The target is peptide-N4-(N-acetyl-beta-glucosaminyl)asparagine amidase A from sordariomyceta fungi, possibly just one domain of it. Its binding site is mostly helical and mixes aromatic side chains with charged and polar ones.

Target sequence: MGTNGNNGTSSTNDLSVPQALELARESEQGAENPAVIRVLENAIETIWGKLQAEPTSYVMTREEFAVFNYFQRRFEGHELAVDARRRYWDSFQGSTESG

Starting minibinder, 77 residues: NLLPDATVEIIIEILKEVIAANERDKDERVLEILERVIKRVLKGVSPKFKRILRRLLRIVRRLIRRVRRMKRLARLQ

On the target, Phe65, Tyr88, Trp89 and Phe92 provide the aromatic surface. The site also includes Arg25, Arg62, Arg73, Arg85 and Arg86, the amides Asn69, Gln72 and Gln93, and the acids Glu76 and Asp90. The binder meets it with two helices and their connecting loop.

Each step mutates the baseline, meaning the best binder design so far, and is compared with it. All structures and binding outcomes here are computed, not measured.

Q: Binder Glu17, in the first helix, only grazes target Ala66. Is E17L predicted to be affinity-enhancing, affinity-reducing or affinity-neutral?

A: Strongly affinity-reducing, by prediction. The variant has no reliable bound position, so contacts cannot explain the loss, though leucine may be too nonpolar for this spot. The starting design remains the baseline.

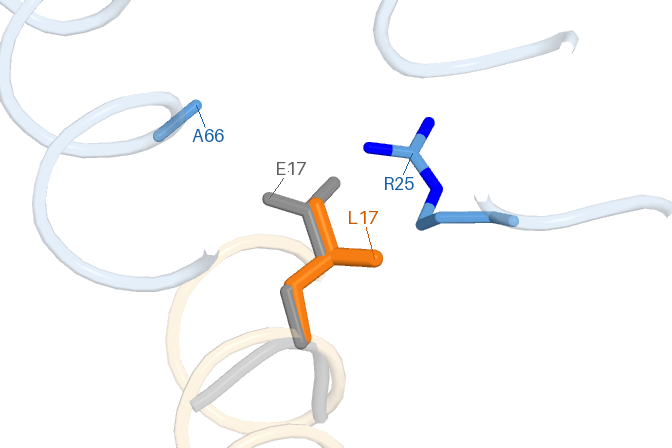
E17L overlaid on the baseline pose near target Arg25 and Ala66, with the old side chain gray, the new one orange and target residues blue. Here and below, any dashes link polar atoms that lie close in one sampled model; some don't hold up in repeat predictions, and the text doesn't count them.

Q: Binder Arg29, in the second helix, forms a salt bridge with target Glu79, rests against Val82 and lies near the like-charged Arg86. Is predicted binding enhanced by R29H?

A: No, it is predicted to be greatly diminished, and the mutation is dropped. Histidine is shorter and mostly uncharged, but with no dependable model of the complex, the cause is uncertain.

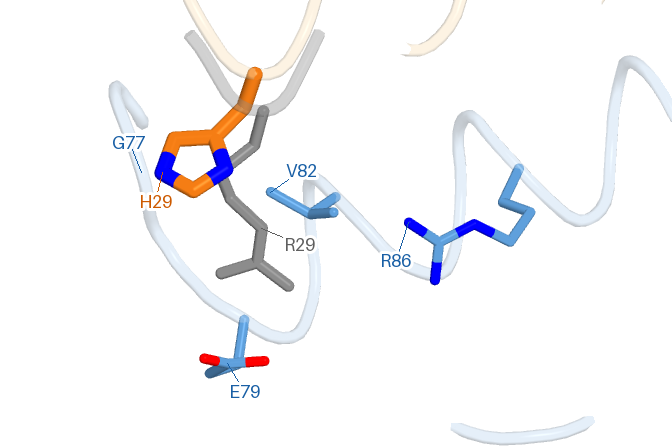
R29H with target Gly77, Glu79, Val82 and Arg86.

Q: Binder Ile33, in the second helix, lies against target Arg86. Does I33W improve modelled complementarity at the interface?

A: No, predicted binding worsens sharply, and the binder cannot be placed with confidence. The bulky indole ring may not fit where isoleucine does. Ile33 stays.

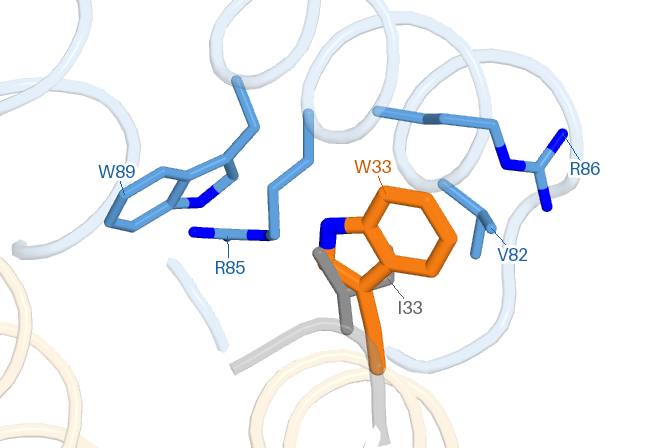
I33W with target Val82, Arg85, Arg86 and Trp89.

Q: Binder Ile14, in the first helix, nestles among target Arg62, Phe65, Tyr88, Trp89 and Phe92, while binder Ile33 meets target Arg86. Would ordering I14T with I33G be expected to give me a better binder?

A: No, a worse one is predicted, so neither is kept. Thr14 retains only target Tyr88 and Phe92, and Gly33 just brushes target Trp89 and Gln93. The binder shifts, gaining contacts through its Glu17 and Val18 but losing hydrogen bonds to target Gln72. Reduced packing or glycine's tendency to loosen helices could be responsible; this step cannot separate the mutations.

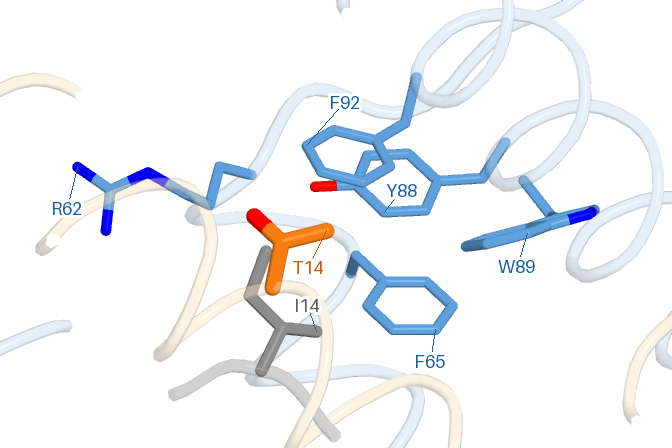
I14T with target Arg62, Phe65, Tyr88, Trp89 and Phe92.

Q: Binder Arg40, in the second helix, forms a salt bridge with target Asp90 and touches Gln93. Does R40D make the modelled association less stable?

A: Yes, it is predicted to become far less stable, and Arg40 stays. No trustworthy pose emerges, but repulsion between the new aspartate and target Asp90 is a plausible cause.

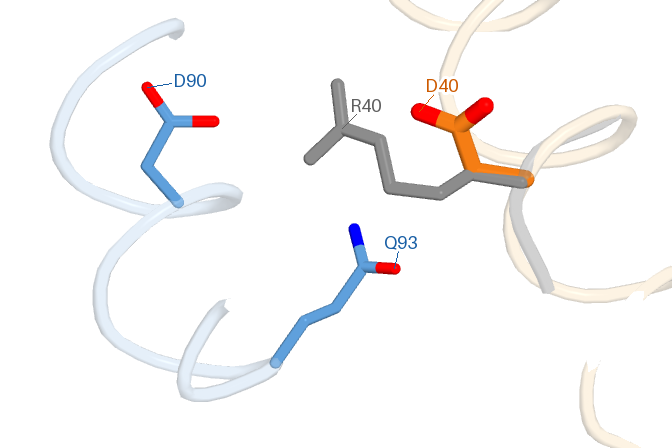
R40D overlaid on the baseline pose, with target Asp90 and Gln93.

Q: Binder Leu34, in the second helix, sits against target Trp89. How should the predicted effect of L34M be categorised?

A: As strongly affinity-reducing in the computation, which finds no convincing bound arrangement. Both residues are hydrophobic, so leucine's branched shape may suit the tryptophan better than flexible methionine does. The baseline is unchanged.

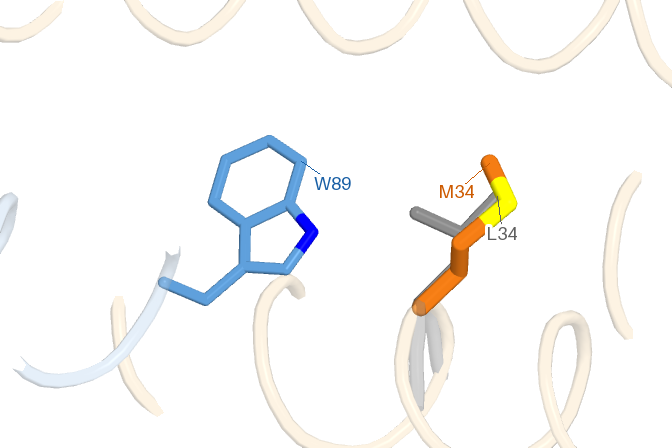
L34M overlaid on the baseline pose, with target Trp89.

Q: Binder Gly44, in the loop after the second helix, makes no consistent target contact. Is predicted binding enhanced by G44R?

A: Yes, it is predicted to be enhanced, and G44R joins the baseline. Arg44 only skims target Gln93, which hardly explains the gain. Replacing glycine may restrain the loop.

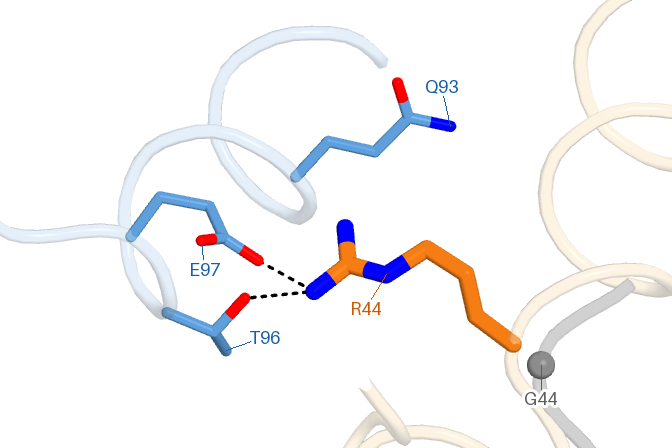
G44R with target Gln93, Thr96 and Glu97.

Q: Binder Ala21, in the first helix, has no lasting contact with the target. Does A21I improve modelled complementarity?

A: No, predicted binding worsens greatly, and the mutation is set aside. The pose is too uncertain to show why; perhaps this baseline cannot accommodate the larger side chain.

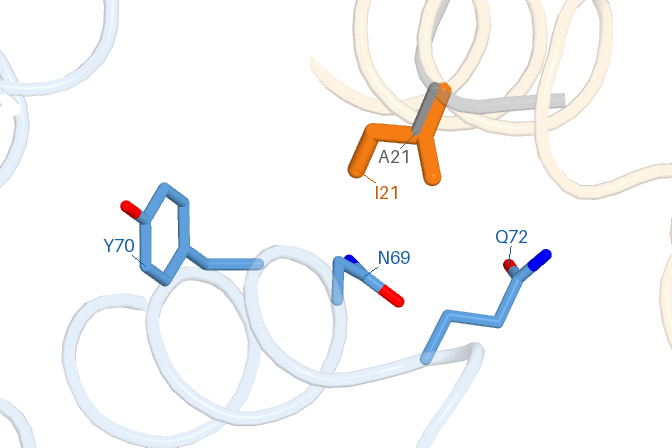
A21I overlaid on the baseline pose, with target Asn69, Tyr70 and Gln72.

Q: Binder Arg29 still pairs with target Glu79 and touches Val82. Would ordering R29E be expected to give me a better binder than I have now?

A: No, a far worse one is predicted, with no reliable placement on the target. Glutamate might repel target Glu79 in this setting, though that need not hold for every acidic replacement. R29E is dropped.

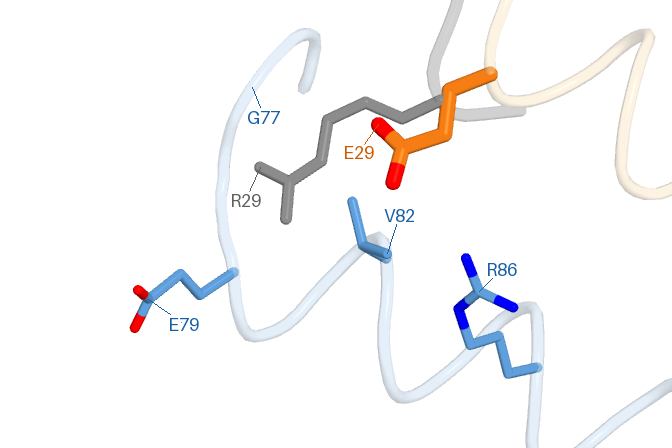
R29E with target Gly77, Glu79, Val82 and Arg86.

Q: Binder Ile14 contacts the target's aromatic cluster and Arg62, and binder Arg29 contacts target Glu79 and Val82. Does combining I14D and R29D make the modelled association less stable?

A: No, it is predicted to become more stable, and both enter the baseline. Asp14 forms a salt bridge with target Arg62, hydrogen-bonds to Tyr88 and still touches Trp89. Target Arg62 also gains contact with binder Ile10 and loses a salt bridge to binder Glu17. Asp29 keeps only target Val82.

A short carboxylate may suit position 14 because it can engage both an arginine and a tyrosine hydroxyl. Neither mutation is tested alone, however, so the gain belongs to the pair.

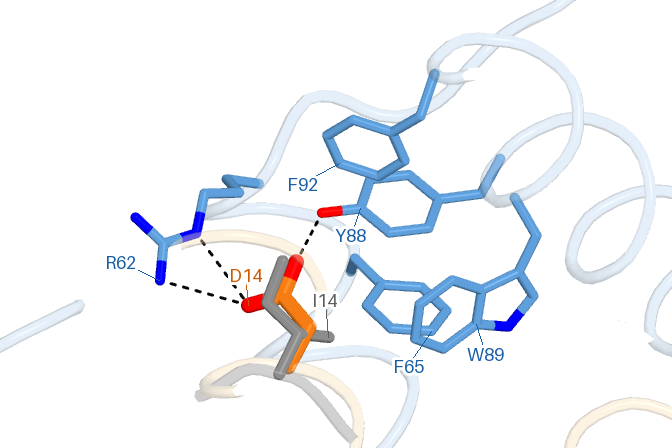
I14D with target Arg62, Phe65, Tyr88, Trp89 and Phe92.

Q: Binder Ala21 now lightly brushes target Gln72. Is predicted binding enhanced by A21I on this baseline?

A: Yes, it is predicted to be enhanced, and A21I is carried forward. Ile21 rests against target Asn69, probably filling space that alanine leaves open. The same mutation fares far worse without I14D and R29D, which may subtly alter how the helix sits.

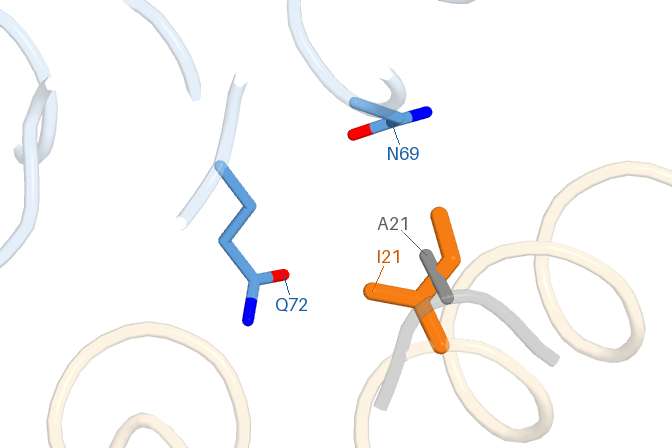
A21I with target Asn69 and Gln72.

Q: Binder Ile11, in the first helix, leans on target Phe92. Does I11A improve modelled complementarity?

A: No, predicted binding is essentially unchanged. Alanine still reaches target Phe92, suggesting that the extra bulk is dispensable. The baseline keeps Ile11.

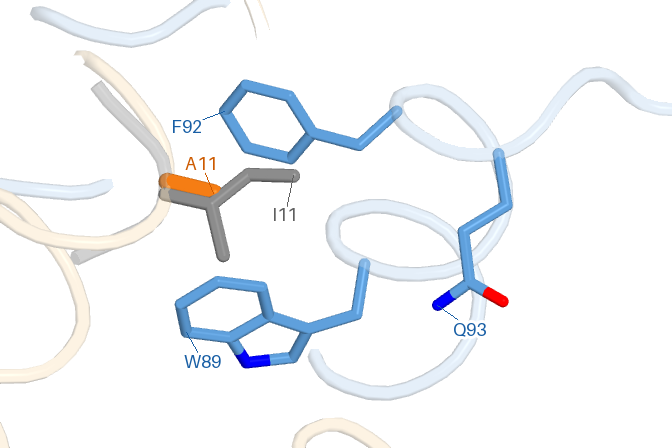
I11A with target Trp89, Phe92 and Gln93.

Q: Binder Arg40 holds its salt bridge to target Asp90. Would ordering R40Y be expected to give me a better binder?

A: No, an equivalent one is predicted, so Arg40 stays. Tyr40 trades the salt bridge for contact with target Gln93. Taken with R40D, this suggests that avoiding a negative charge here matters more than supplying a positive one.

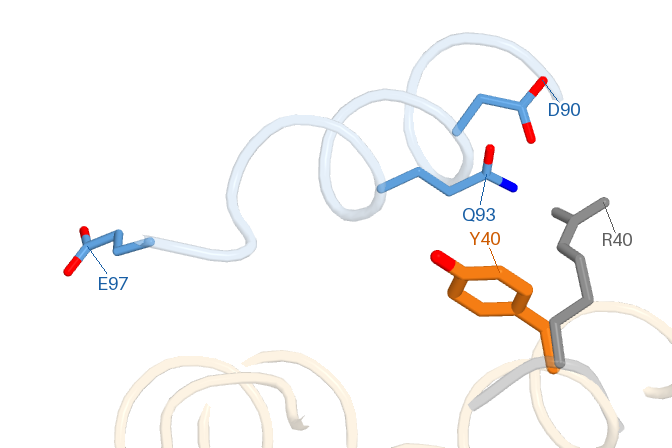
R40Y with target Asp90, Gln93 and Glu97.

Q: Binder Val18, in the first helix, contacts target Phe65, and binder Arg44 grazes target Gln93. Do V18Q and R44L together make the modelled association less stable?

A: No, predicted stability is about the same, and neither is adopted. Gln18 keeps target Phe65 and hydrogen-bonds to Asn69, Gln72 and Arg85, while Leu44 settles against target Gln93. Binder Asp25 and Asp27 lose their contacts with target Gln72. The new hydrogen bonds may merely repay those losses and the cost of removing water from polar groups.

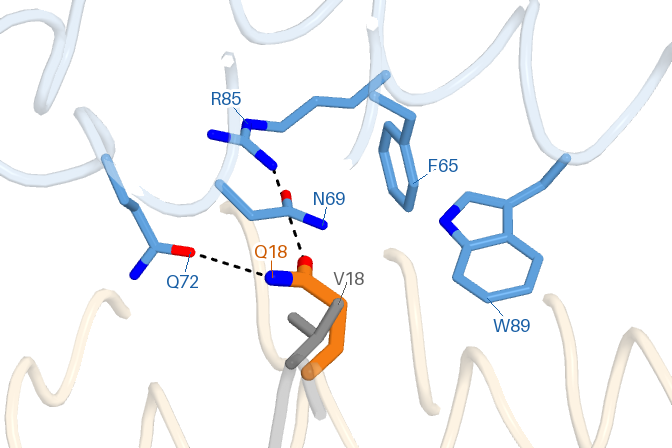
V18Q with target Phe65, Asn69, Gln72, Arg85 and Trp89.

Q: Binder Glu17 and Arg40 form salt bridges with target Arg25 and Asp90, respectively. Is E17R with R40Y predicted to be affinity-enhancing, affinity-reducing or affinity-neutral?

A: Affinity-neutral, by prediction, and the baseline stands. Arg17 puts a positive charge near target Arg25, and Tyr40 again meets target Gln93. Both salt bridges appear dispensable here, perhaps because water screens these charges.

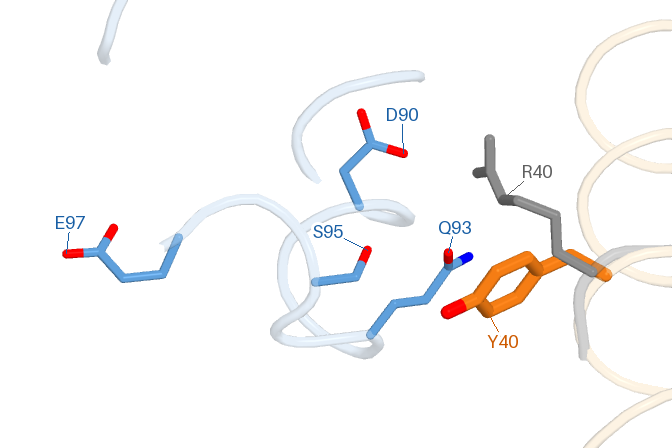
R40Y with target Asp90, Gln93, Ser95 and Glu97.

Q: Binder Asp25, in the connecting loop, makes a backbone hydrogen bond with target Gln72 and a salt bridge with Arg73. Is predicted binding enhanced by D25W?

A: No, it is predicted to be essentially unaltered, so Asp25 stays. Trp25 gives up both interactions and lies against target Arg73, while binder Asp27 leaves target Gln72 and sits near the like-charged Glu76. Contact between the aromatic ring and the arginine may compensate.

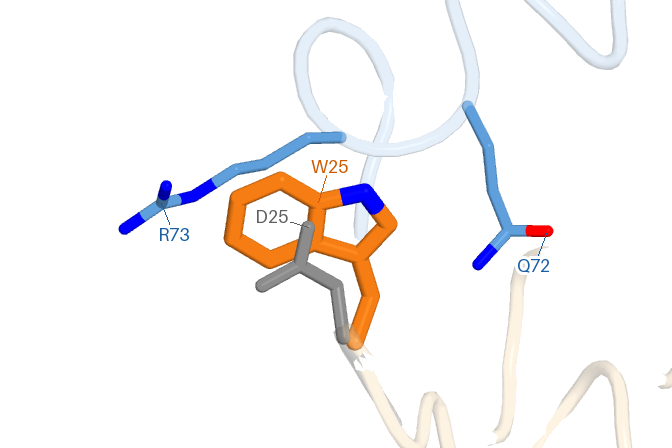
D25W with target Gln72 and Arg73.

Q: Binder Ile10, in the first helix, touches target Arg62 and Phe92, and binder Asp25 engages target Gln72 and Arg73. Does I10V with D25S improve modelled complementarity?

A: No, predicted binding worsens, and both are dropped. Val10 keeps the same partners, whereas Ser25 loses target Arg73 and scarcely reaches Gln72. Binder Asp27 again exchanges target Gln72 for Glu76. The loop's lost contacts are a plausible cause, but the smaller valine may contribute.

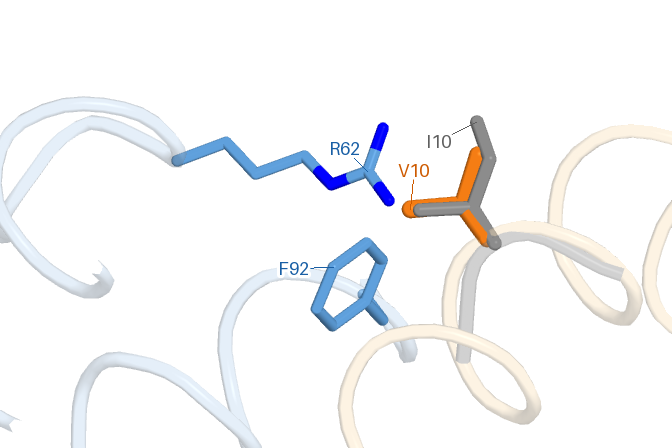
I10V with target Arg62 and Phe92.

Q: Binder Asp27, in the connecting loop, rests on target Gln72, while binder Glu32, in the second helix, has no regular target partner. Would ordering D27P with E32K be expected to give me a better binder?

A: No, a worse one is predicted, and the baseline holds. Pro27 touches target Gln72 and Glu76, and Lys32 finds no partner. Despite new contacts elsewhere, binder Asn22 and Asp25 lose their hydrogen bonds to target Gln72, and binder Val30 loses its packing there. Proline may reshape the loop, although the charge reversal could also matter.

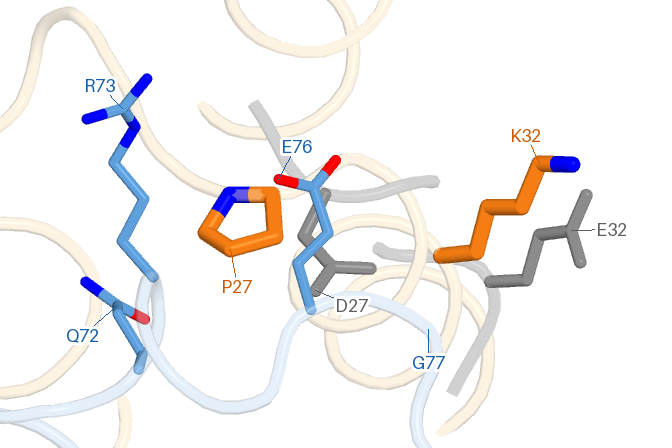
D27P and E32K with target Gln72, Arg73, Glu76 and Gly77.

Q: Binder Val30, in the second helix, fits against target Gln72 and Arg85. Does V30R make the modelled association less stable?

A: Yes, it is predicted to become far less stable, so Val30 stays. Arg30 touches and hydrogen-bonds to target Gln72 but no longer meets Arg85. Binder Asn22, Asp25 and Asp27 lose their original interactions with that glutamine, though Asp25 forms a different hydrogen bond to it. A long, positive side chain probably crowds this region and may be repelled by target Arg85.

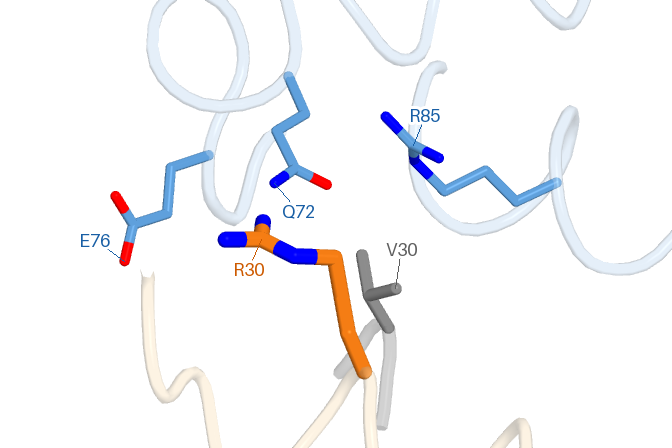
V30R with target Gln72, Glu76 and Arg85.

The best design overall carries I14D, A21I, R29D and G44R. It is predicted to bind far better than the start, with a confidently modelled interface.

Final sequence: NLLPDATVEIIIEDLKEVIAINERDKDEDVLEILERVIKRVLKRVSPKFKRILRRLLRIVRRLIRRVRRMKRLARLQ

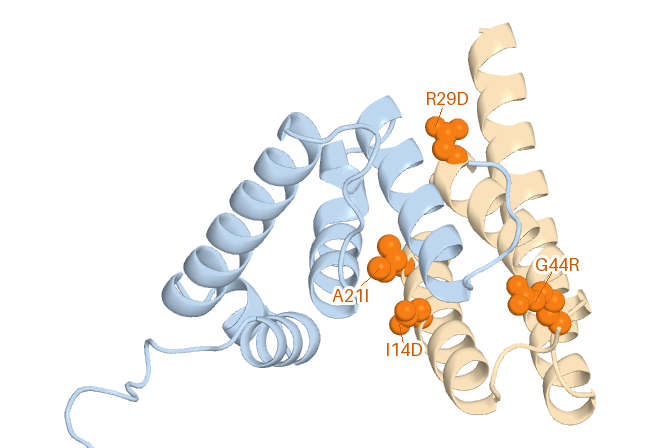
The whole final complex, with the target pale blue, the binder pale orange and side chains that differ from the start as orange spheres.

For this target, the predictions favor hydrophobic cover for the aromatic surface, combined with well-placed polar groups. Binder Ile10 and Ile11 cover target Phe92, binder Val18 meets target Phe65, and binder Leu15, Leu34 and Val37 gather on target Trp89. Branched aliphatic residues are favored at binder positions 30, 33 and 34, while position 11 tolerates alanine. Aspartate at position 14, engaging target Arg62 and Tyr88, is favored together with aspartate at 29. With that pair present, isoleucine at 21 is favored against target Asn69.

The predictions also favor preserving the contacts of binder Asn22, Asp25, Asp27 and Val30 around target Gln72 and Arg73, although tryptophan can stand in at 25. Binder position 40 accepts arginine or tyrosine, and arginine is preferred to glycine at 44.

They argue against aspartate at binder position 40, arginine at 30, tryptophan at 33, methionine at 34, leucine at 17, and histidine or glutamate alone at 29. Each preference is tied to the baseline on which it is tested, as the opposite outcomes of A21I show.